Minibinder variants against a DUF2089 domain-containing protein, residue by residue

The target is a DUF2089 domain-containing protein from Bacillales (possibly just one domain of it).

Target sequence: MHTKDIPAWILALDNEDIEFIRKFVLSSGSLKQIAKSYEVSYPTVRTRLDRIIQKIELNEDIEKEPLINYVKQLAIDSRISLDDAKNIIDKYKAERMDH

Starting minibinder, 94 residues: NKILKKPTRILDDFFSKLFKAKAELKENGDSGEIIELAQEGIDLVDAGINIIHEAEKDDDEGEKEKKIKKIIEKIKKITIIVKILKNYLKRKNQ

The two are predicted to dock like this:
């Protein structure tokens, strides 16, 4: 398998995340239509979208910092939450910027 | 709200598994009874997510804790349903 040809942010998504994105594009971004197709309320599809966005944001930038990459991998492996990973990275970056 | 982030993640992960299972059951032409079980799991996820949204608005930590208890009970039921569906689909894929 040639994983180096696949963007890292795609590899962070499971198959159901990718299926949701496909439905999102096909519905022209209509969460209302997606909620109907899943037979669930709008908050449930909104929650799914927000978590997908968080996964993408965690892997959007190519990062050379070993600590940041390690924290990202912990979140991808579900060893820490996506929110905690974001907070740790944000705090680390803020401390660097203050110097 | 930090205490509500873990239940949200768990419920969303279950939503993914349950919808995949429901789609596979429909594609296989399985009985309406097992498809209805998958839908029951999805409805429980949906109910749990809505309780989380209500709990995020609570000012009273006691009321928030009561809602978290309800969410945990729904997660227990969903776990059983997912296990049943996984075993059912595993036997069909042999």
């Amino acid at each position: 398998m040639h994983t180096k040809d696949i963007p890292a942010w795609i590899l962070a998504l499971d198959n159901e995340d990718i299926e949701f994105i496909r439905k999102f594009v096909l519905s022209s971004g209509s969460l209302k239509q997606i909620a109907k197709s899943y037979e669930v309320s709008y908050p449930t599809v909104r929650t799914r979208l927000d978590r997908i966005i968080q996964k993408i944001e965690l892997n959007e930038d190519i990062e050379k910092e070993p600590l940041i990459n390690y924290v990202k991998q912990l979140a991808i492996d579900s060893r820490i939450s996506l929110d905690d990973a974001k907070n740790i990275i944000d705090k680390y970056k803020a401390e660097r910027m203050d110097h | 709200n930090k205490i509500l982030k873990k239940p949200t993640r768990i419920l969303d992960d279950f939503f993914s598994k349950l919808f995949k299972a429901k789609a596979e059951l429909k594609e296989n032409g399985d009985s309406g009874e097992i498809i209805e079980l998958a839908q029951e799991g999805i409805d429980l996820v949906d109910a749990g997510i809505n309780i989380i949204h209500e709990a995020e608005k609570d000012d009273d930590e006691g009321e928030k804790e009561k809602k978290i208890k309800k969410i945990i009970e729904k997660i227990k039921k969903i776990t059983i349903i997912v296990k049943i569906l996984k075993n059912y689909l595993k036997r069909k894929n042999q």

Every structure and every effect on binding below was computed, not measured, so treat them as reasonable guesses from a prediction model.

1. The first variant was F15L/D46E, compared with the starting design. Phe15, on the binder's helix 1, packed against the target's Tyr38 and Val40. Asp46, on helix 2, lay against the target's Val40 and Ser41, and its side chain hydrogen-bonded to Ser41 (backbone included) and Thr44. Following F15L/D46E, the target was predicted to be bound worse than by the running best, so the starting design was kept. Neither new side chain was placed reliably. One plausible reason is that leucine lacks phenylalanine's aromatic ring and glutamate is longer than aspartate, but this pair can't say which replacement mattered.

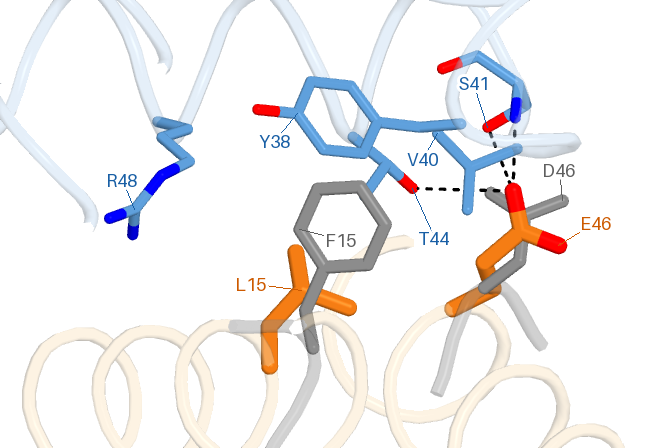
Close-up of F15L/D46E with the old side chains in gray, the new ones in orange and the target's Tyr38, Val40, Ser41, Thr44 and Arg48 in blue. Here and below, any dashes link polar atoms that lie close in one sampled model; a bond that most other predictions lack is treated as absent in the text.

2. Next came H53W, on helix 2. His53 packed against the target's Pro43 and did nothing else there. With H53W in place, predicted binding rose by a large margin, and this variant became the running best. Trp53 still covered Pro43, but also reached the target's Arg46 and hydrogen-bonded to Thr47. The binder's Asn50 now touched Pro43 as well. Tryptophan is larger than histidine and still has a polar N–H, which probably suits a patch that mixes a proline with polar residues.

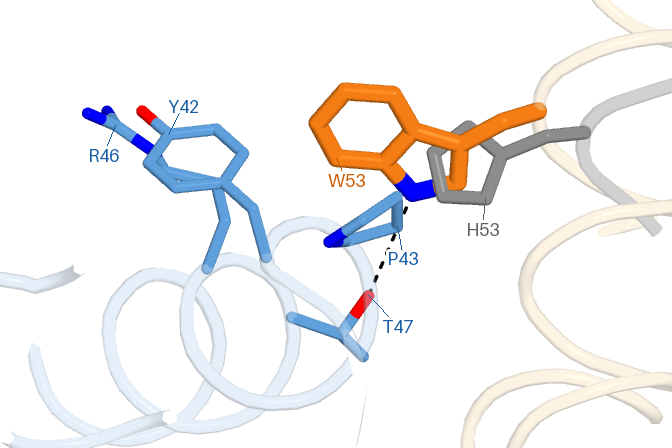
Close-up of H53W with the target's Tyr42, Pro43, Arg46 and Thr47.

3. W53M put a flexible, nonpolar side chain at the same position. The Trp53 it replaced packed on the target's Pro43 and Arg46 and hydrogen-bonded to Thr47. With W53M, this binder was predicted to grip the target worse, and the running best stayed as it was. Met53 kept only the Pro43 contact. Nearby, the binder's Ile49 lost its contact with Thr44 and Asn50 lost its contact with Pro43. Methionine can cover a proline, but it has neither the aromatic surface nor the hydrogen-bonding group of tryptophan, which is likely why it fell short.

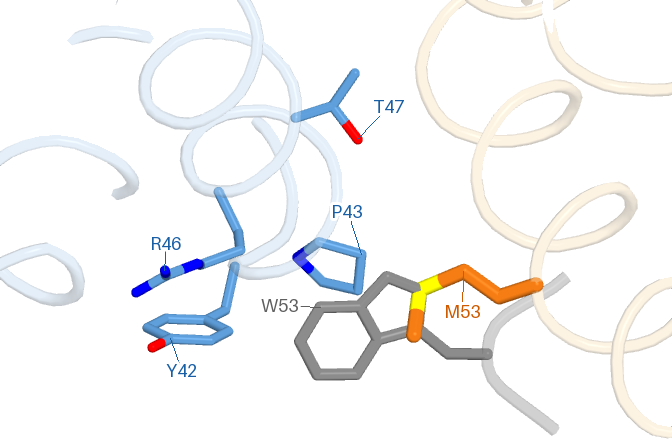
Close-up of W53M with the target's Tyr42, Pro43, Arg46 and Thr47.

4. N50D changed a neutral amide on helix 2 to a negatively charged acid of nearly the same size. Asn50 hydrogen-bonded to the target's Ser41 and packed on Pro43. Here N50D lowered predicted binding by a large margin, and the running best was kept. The model gave no dependable position for Asp50 against the target. Since size barely changed, the added charge is the likeliest culprit.

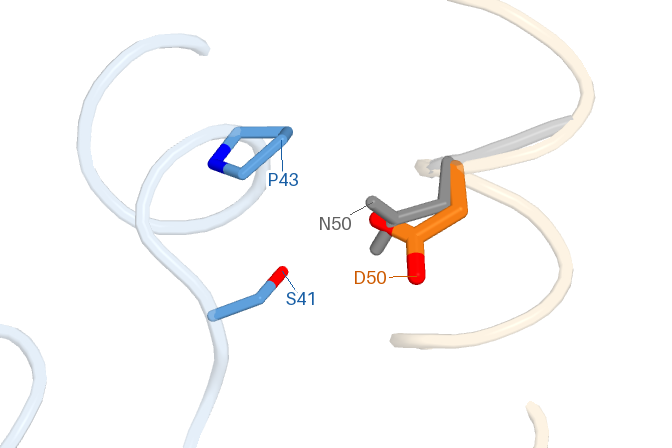
Close-up of N50D, the variant laid onto the earlier design's pose, with the target's Ser41 and Pro43.

5. F15E replaced an aromatic residue on helix 1 with an acid. In the running best, Phe15 packed on the target's Tyr38, Val40 and Thr44. Owing to F15E, the complex was predicted to weaken, and the variant was dropped. Glu15 did form a salt bridge with the target's Arg48, but the packing on those three residues was gone. The new charge pair apparently didn't make up for the lost nonpolar contact.

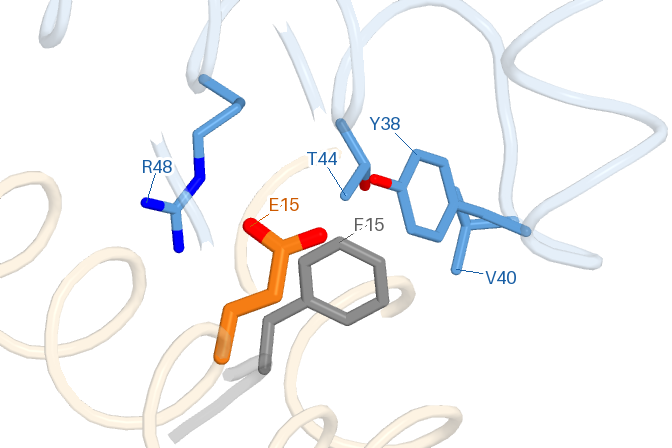
Close-up of F15E with the target's Tyr38, Val40, Thr44 and Arg48.

6. I42K placed a positive charge on helix 2, where Ile42 made only glancing contact with the target's Val40. Following I42K, the target was predicted to be bound far worse than by the running best, which therefore stood. Lys42 merely grazed the target's Tyr38, and the binder's Asn50 lost its packing on Pro43. Those shifts are small beside the size of the drop, so the contacts don't really explain it.

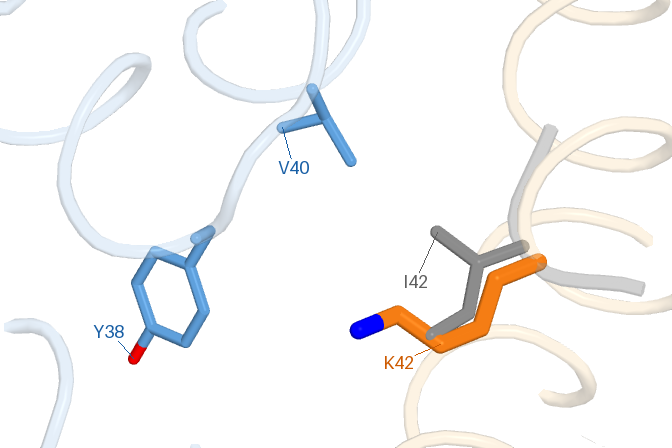
Close-up of I42K with the target's Tyr38 and Val40.

7. D46L/I49Q changed two neighbors on helix 2, one from charged to greasy and the other from greasy to polar. Asp46 packed on the target's Val40 and Ser41 and hydrogen-bonded to Ser41 and Thr44, while Ile49 packed on Pro43, Thr44 and Thr47. With D46L/I49Q in place, predicted binding fell steeply, and the running best was unchanged. Neither replacement settled into a position the model trusted. Leucine can't make aspartate's hydrogen bonds, and glutamine is a poorer nonpolar surface than isoleucine. Either could have hurt, and the pair doesn't separate them.

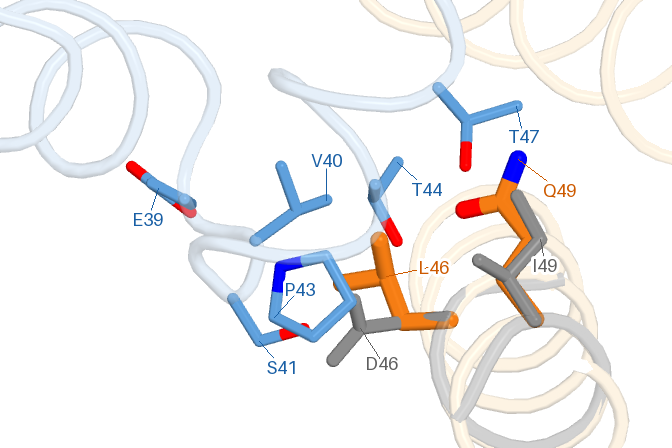
Close-up of D46L/I49Q, the variant laid onto the earlier design's pose, with the target's Glu39, Val40, Ser41, Pro43, Thr44 and Thr47.

8. T8R/D12Q altered the start of helix 1. Thr8 only brushed the target's Thr47. Asp12 did much more: it packed on Arg48 and Arg51, formed salt bridges with both, and hydrogen-bonded to Arg48 through its own backbone. With T8R/D12Q, this binder was predicted to grip the target far worse, so neither replacement was carried forward. Neither new side chain was confidently placed. Glutamine has no charge to pair with two arginines, which probably contributed, though the effect of T8R can't be split off.

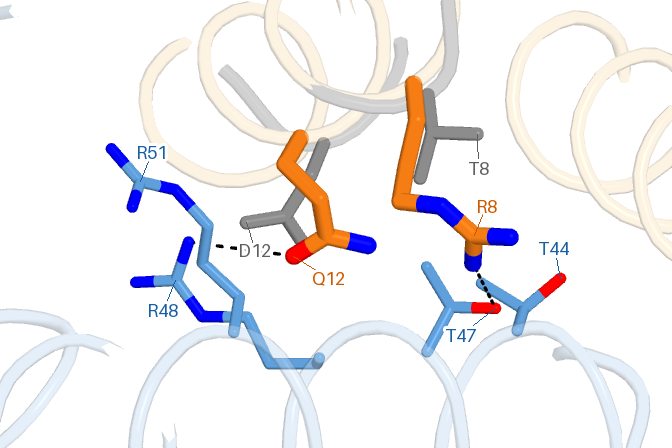
Close-up of T8R/D12Q with the target's Thr44, Thr47, Arg48 and Arg51.

9. K22A trimmed a long, positive side chain on helix 1 down to a methyl group. Lys22 formed a salt bridge with the target's Glu39. Here K22A lowered predicted binding by a large margin, and the lysine stayed. No reliable contact was modelled for Ala22. Alanine can't replace a salt bridge, so losing that charge pair is the natural suspect.

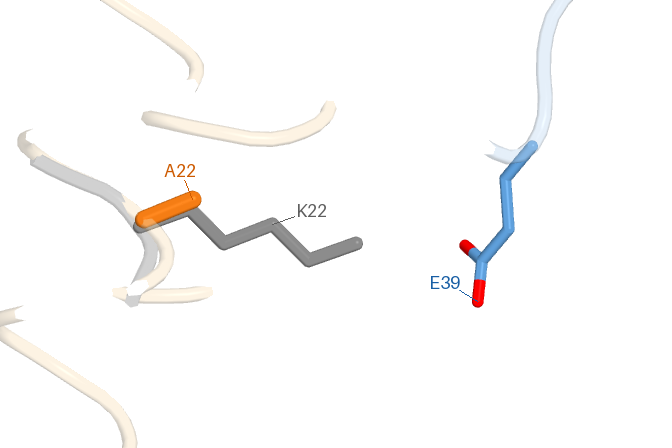
Close-up of K22A, the variant laid onto the earlier design's pose, with the target's Glu39.

10. W53D returned to position 53, this time with a small acid. Trp53 was still packing on the target's Pro43 and Arg46 and hydrogen-bonding to Thr47. Owing to W53D, the complex was predicted to weaken, and the running best kept its tryptophan. Asp53 touched only Pro43, and Asn50 again lost its own contact with that proline. The binder's Lys20 gained packing on the target's Glu16, evidently not enough to compensate. A small charged group offers a proline little nonpolar surface.

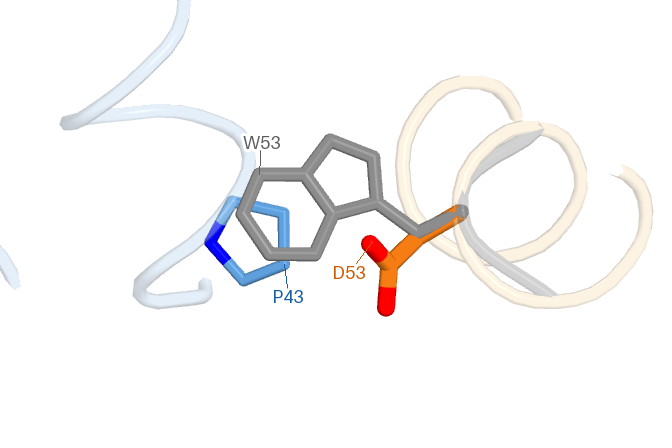
Close-up of W53D, the old binder laid onto the new pose, with the target's Pro43.

11. S16K/D46E paired a change on helix 1 with one on helix 2. Ser16 packed on the target's Glu16 and hydrogen-bonded to Arg48. Asp46 had its usual contacts with Val40, Ser41 and Thr44. Following S16K/D46E, the target was predicted to be bound far worse than by the running best, which stayed in place. Neither new side chain had a trustworthy position. Lysine brings a positive charge close to the target's Arg48, a possible source of repulsion, but the two replacements can't be told apart here.

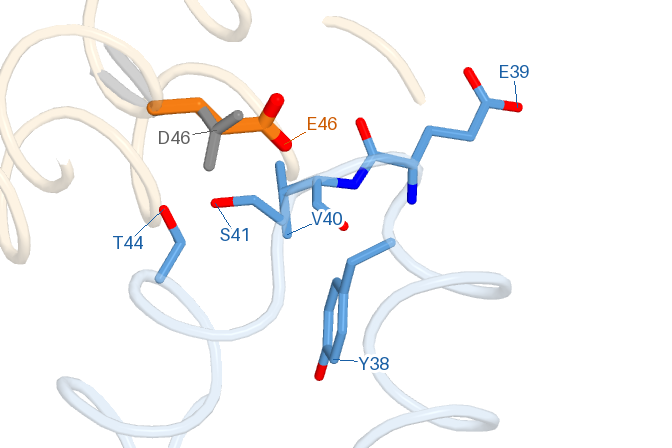
Close-up of D46E from the S16K/D46E variant, laid onto the earlier design's pose, with the target's Tyr38, Glu39, Val40, Ser41 and Thr44.

12. D46E was then made alone. Asp46 packed on the target's Val40 and Ser41, and its side chain hydrogen-bonded to Ser41, including the backbone, and to Thr44. With D46E in place, predicted binding fell by a large margin, and Asp46 was retained. Glu46 found no confident position. The charge is the same and only the length differs, so the site seems to need the shorter acid. This replacement is therefore harmful by itself in the running best, while the effect of S16K remains unknown.

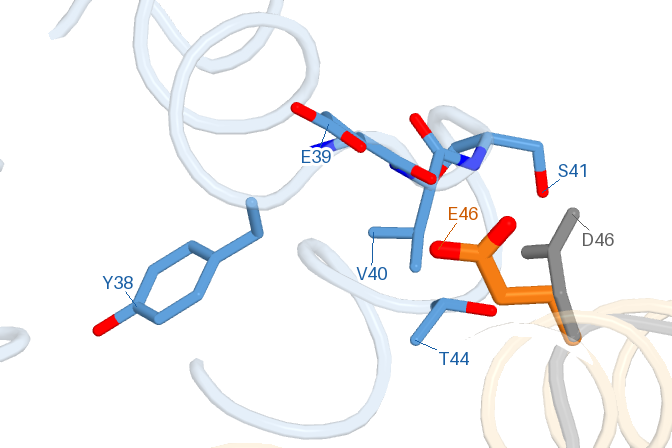
Close-up of D46E, the variant laid onto the earlier design's pose, with the target's Tyr38, Glu39, Val40, Ser41 and Thr44.

13. N50F tried a large aromatic residue where Asn50 hydrogen-bonded to the target's Ser41 and packed on Pro43. With N50F, this binder was predicted to grip the target worse, and the running best held. Phe50 made only slight contact with Pro43, and the link to Ser41 disappeared. Elsewhere, the binder's Arg9 gained a hydrogen bond to the backbone of the target's Asp98. Phenylalanine's side chain can't form a conventional hydrogen bond, which may be why its extra bulk didn't pay off.

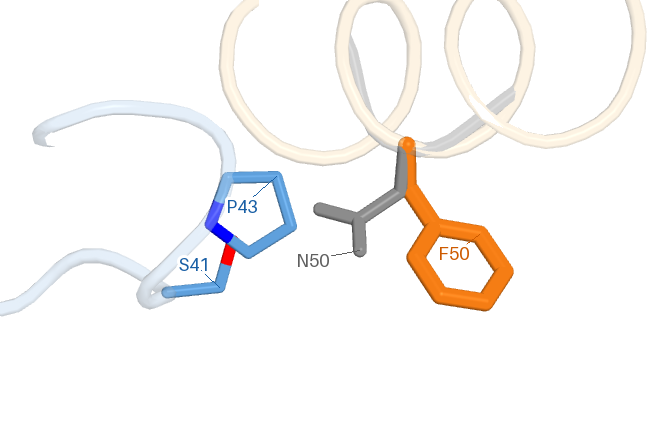
Close-up of N50F with the target's Ser41 and Pro43.

14. D46I put a branched, nonpolar side chain in place of Asp46, with its packing on the target's Val40 and Ser41 and its hydrogen bonds to Ser41 and Thr44. Here D46I lowered predicted binding by a large margin, so the aspartate stayed. The model couldn't place Ile46 with confidence. Isoleucine might suit Val40, but it can't hydrogen-bond to the serine or threonine.

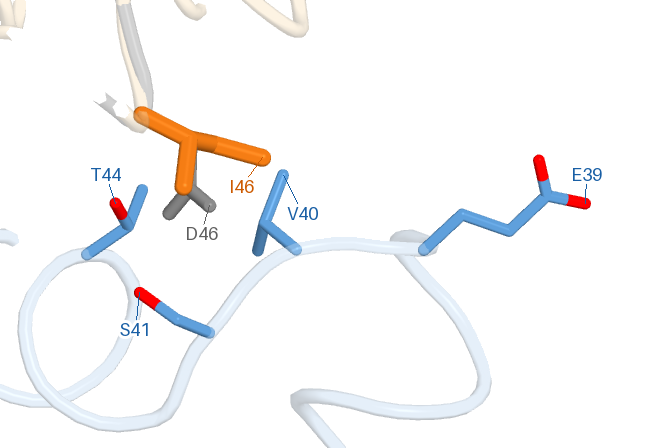
Close-up of D46I, the variant laid onto the earlier design's pose, with the target's Glu39, Val40, Ser41 and Thr44.

15. D46F tested an aromatic ring at that position, against the same Asp46 contacts with the target's Val40, Ser41 and Thr44. Owing to D46F, the complex was predicted to weaken greatly, and the running best was again unchanged. Phe46 had no dependable placement either. Like isoleucine, it lacks the polar group that aspartate offers, and it is much bulkier.

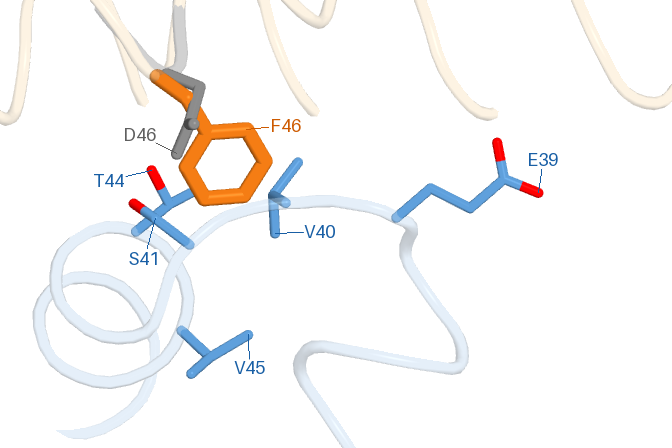
Close-up of D46F, the variant laid onto the earlier design's pose, with the target's Glu39, Val40, Ser41, Thr44 and Val45.

16. F19L replaced an aromatic residue on helix 1 with a smaller nonpolar one. Phe19 packed on the target's Tyr38. Following F19L, the target was predicted to be bound better than by the running best, and the variant took over that role. Leu19 packed on the same tyrosine, so the listed contacts don't explain the gain. A smaller side chain may simply fit better here, but that is a guess.

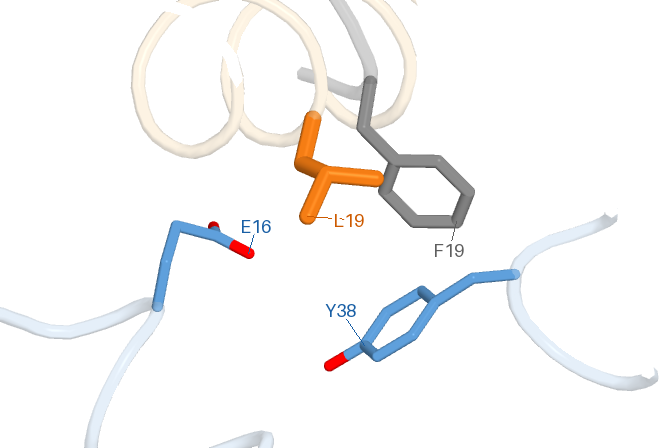
Close-up of F19L with the target's Glu16 and Tyr38.

17. K20S/A23R moved the positive charge along helix 1. Lys20 packed on the target's Glu16, while Ala23 had no steady contact with the target. With K20S/A23R in place, predicted binding rose, and this became the running best. Ser20 still packed on Glu16, and Arg23 formed a salt bridge with it. The binder's Ser16 swapped its contacts with Glu16 and Arg48 for a hydrogen bond to the target's Asp14, and Trp53 lost its hydrogen bond to Thr47. The new charge pair is a likely contributor, but the two replacements were never tested apart.

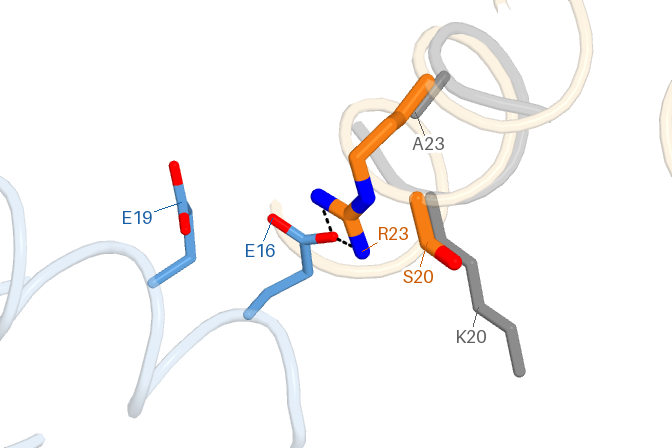
Close-up of K20S/A23R with the target's Glu16 and Glu19.

18. I49L exchanged one nonpolar side chain on helix 2 for another of the same size. Ile49 packed on the target's Pro43, Thr44 and Thr47. With I49L, this binder was predicted to grip the target about the same, and the running best kept its isoleucine. Leu49 held on to Thr44 and Thr47 but lost Pro43. The two side chains are equally greasy and differ only in shape, which fits the near tie.

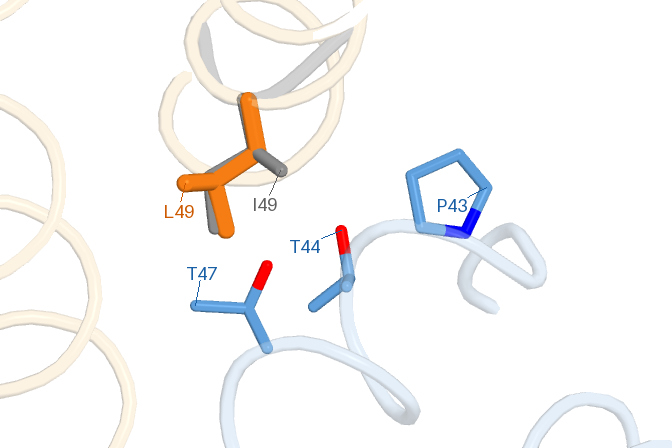
Close-up of I49L with the target's Pro43, Thr44 and Thr47.

19. L19F/W53H restored the starting residues at two positions. Leu19 packed on the target's Glu16 and Tyr38, and Trp53 on Tyr42, Pro43 and Arg46. Here L19F/W53H lowered predicted binding by a large margin, and the running best stood. Phe19 touched the same two residues as leucine, but His53 kept only Pro43. The binder's Phe15 also lost Val40, Ile49 lost Thr47, and Ser16 went back from Asp14 to Arg48. The smaller reach of histidine is a likely factor, though the pair doesn't divide the loss between the two positions.

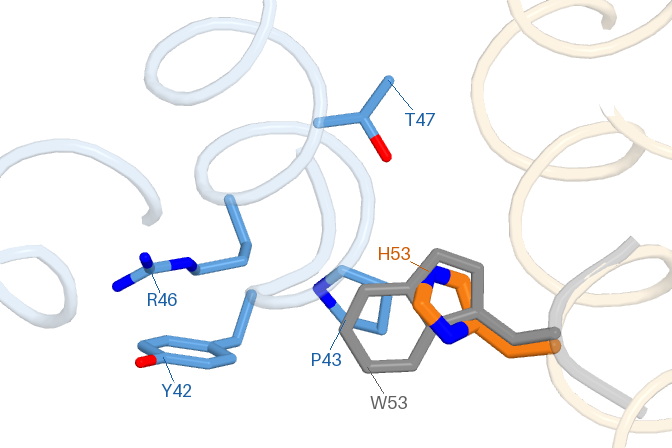
Close-up of W53H from the L19F/W53H variant with the target's Tyr42, Pro43, Arg46 and Thr47.

The overall best was therefore the variant from paragraph 17, which carries H53W, F19L, K20S and A23R. It was predicted to bind far better than the starting design.

Final sequence: NKILKKPTRILDDFFSKLLSAKRELKENGDSGEIIELAQEGIDLVDAGINIIWEAEKDDDEGEKEKKIKKIIEKIKKITIIVKILKNYLKRKNQ

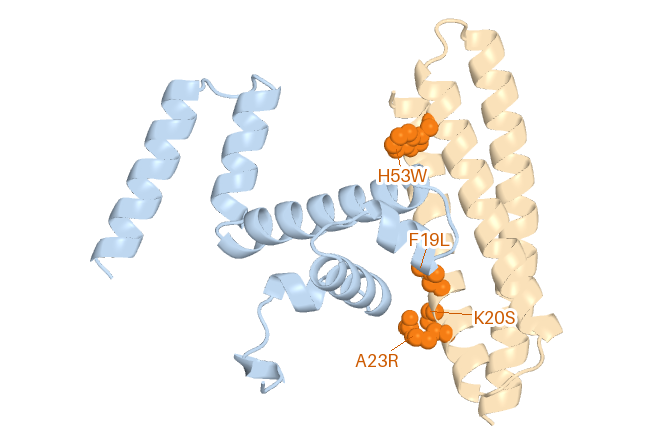
The whole final complex, with the target in pale blue, the binder in pale orange and the side chains that differ from the start as orange spheres.

What does this target want from a binder? On helix 2, the predictions favor aspartate at 46, facing the target's Val40, Ser41 and Thr44. Glutamate, isoleucine and phenylalanine each failed there alone, so avoid both a longer acid and a purely nonpolar group. At 50 they favor a neutral, polar asparagine near Ser41, over either a negative charge or a bulky ring. At 53 they favor tryptophan, which spreads over Pro43 and Arg46; histidine, methionine and aspartate all covered less. Position 49 accepts isoleucine or leucine about equally, while glutamine was tried only alongside a harmful-looking change at 46.

On helix 1, the predictions favor an aromatic residue over an acid at 15, against Tyr38 and Val40; leucine there was never tested alone. At 19, leucine looks better than phenylalanine. Acids at 12 and 13 sit well beside the target's Arg48 and Arg51, although 13 was never varied and 12 only together with 8. Positive charge suits the side facing the target's acids: removing Lys22, near Glu39, was costly, and Arg23 pairs with Glu16, though its benefit can't be separated from that of Ser20. Finally, keep lysine out of position 42, even though the contacts don't show why.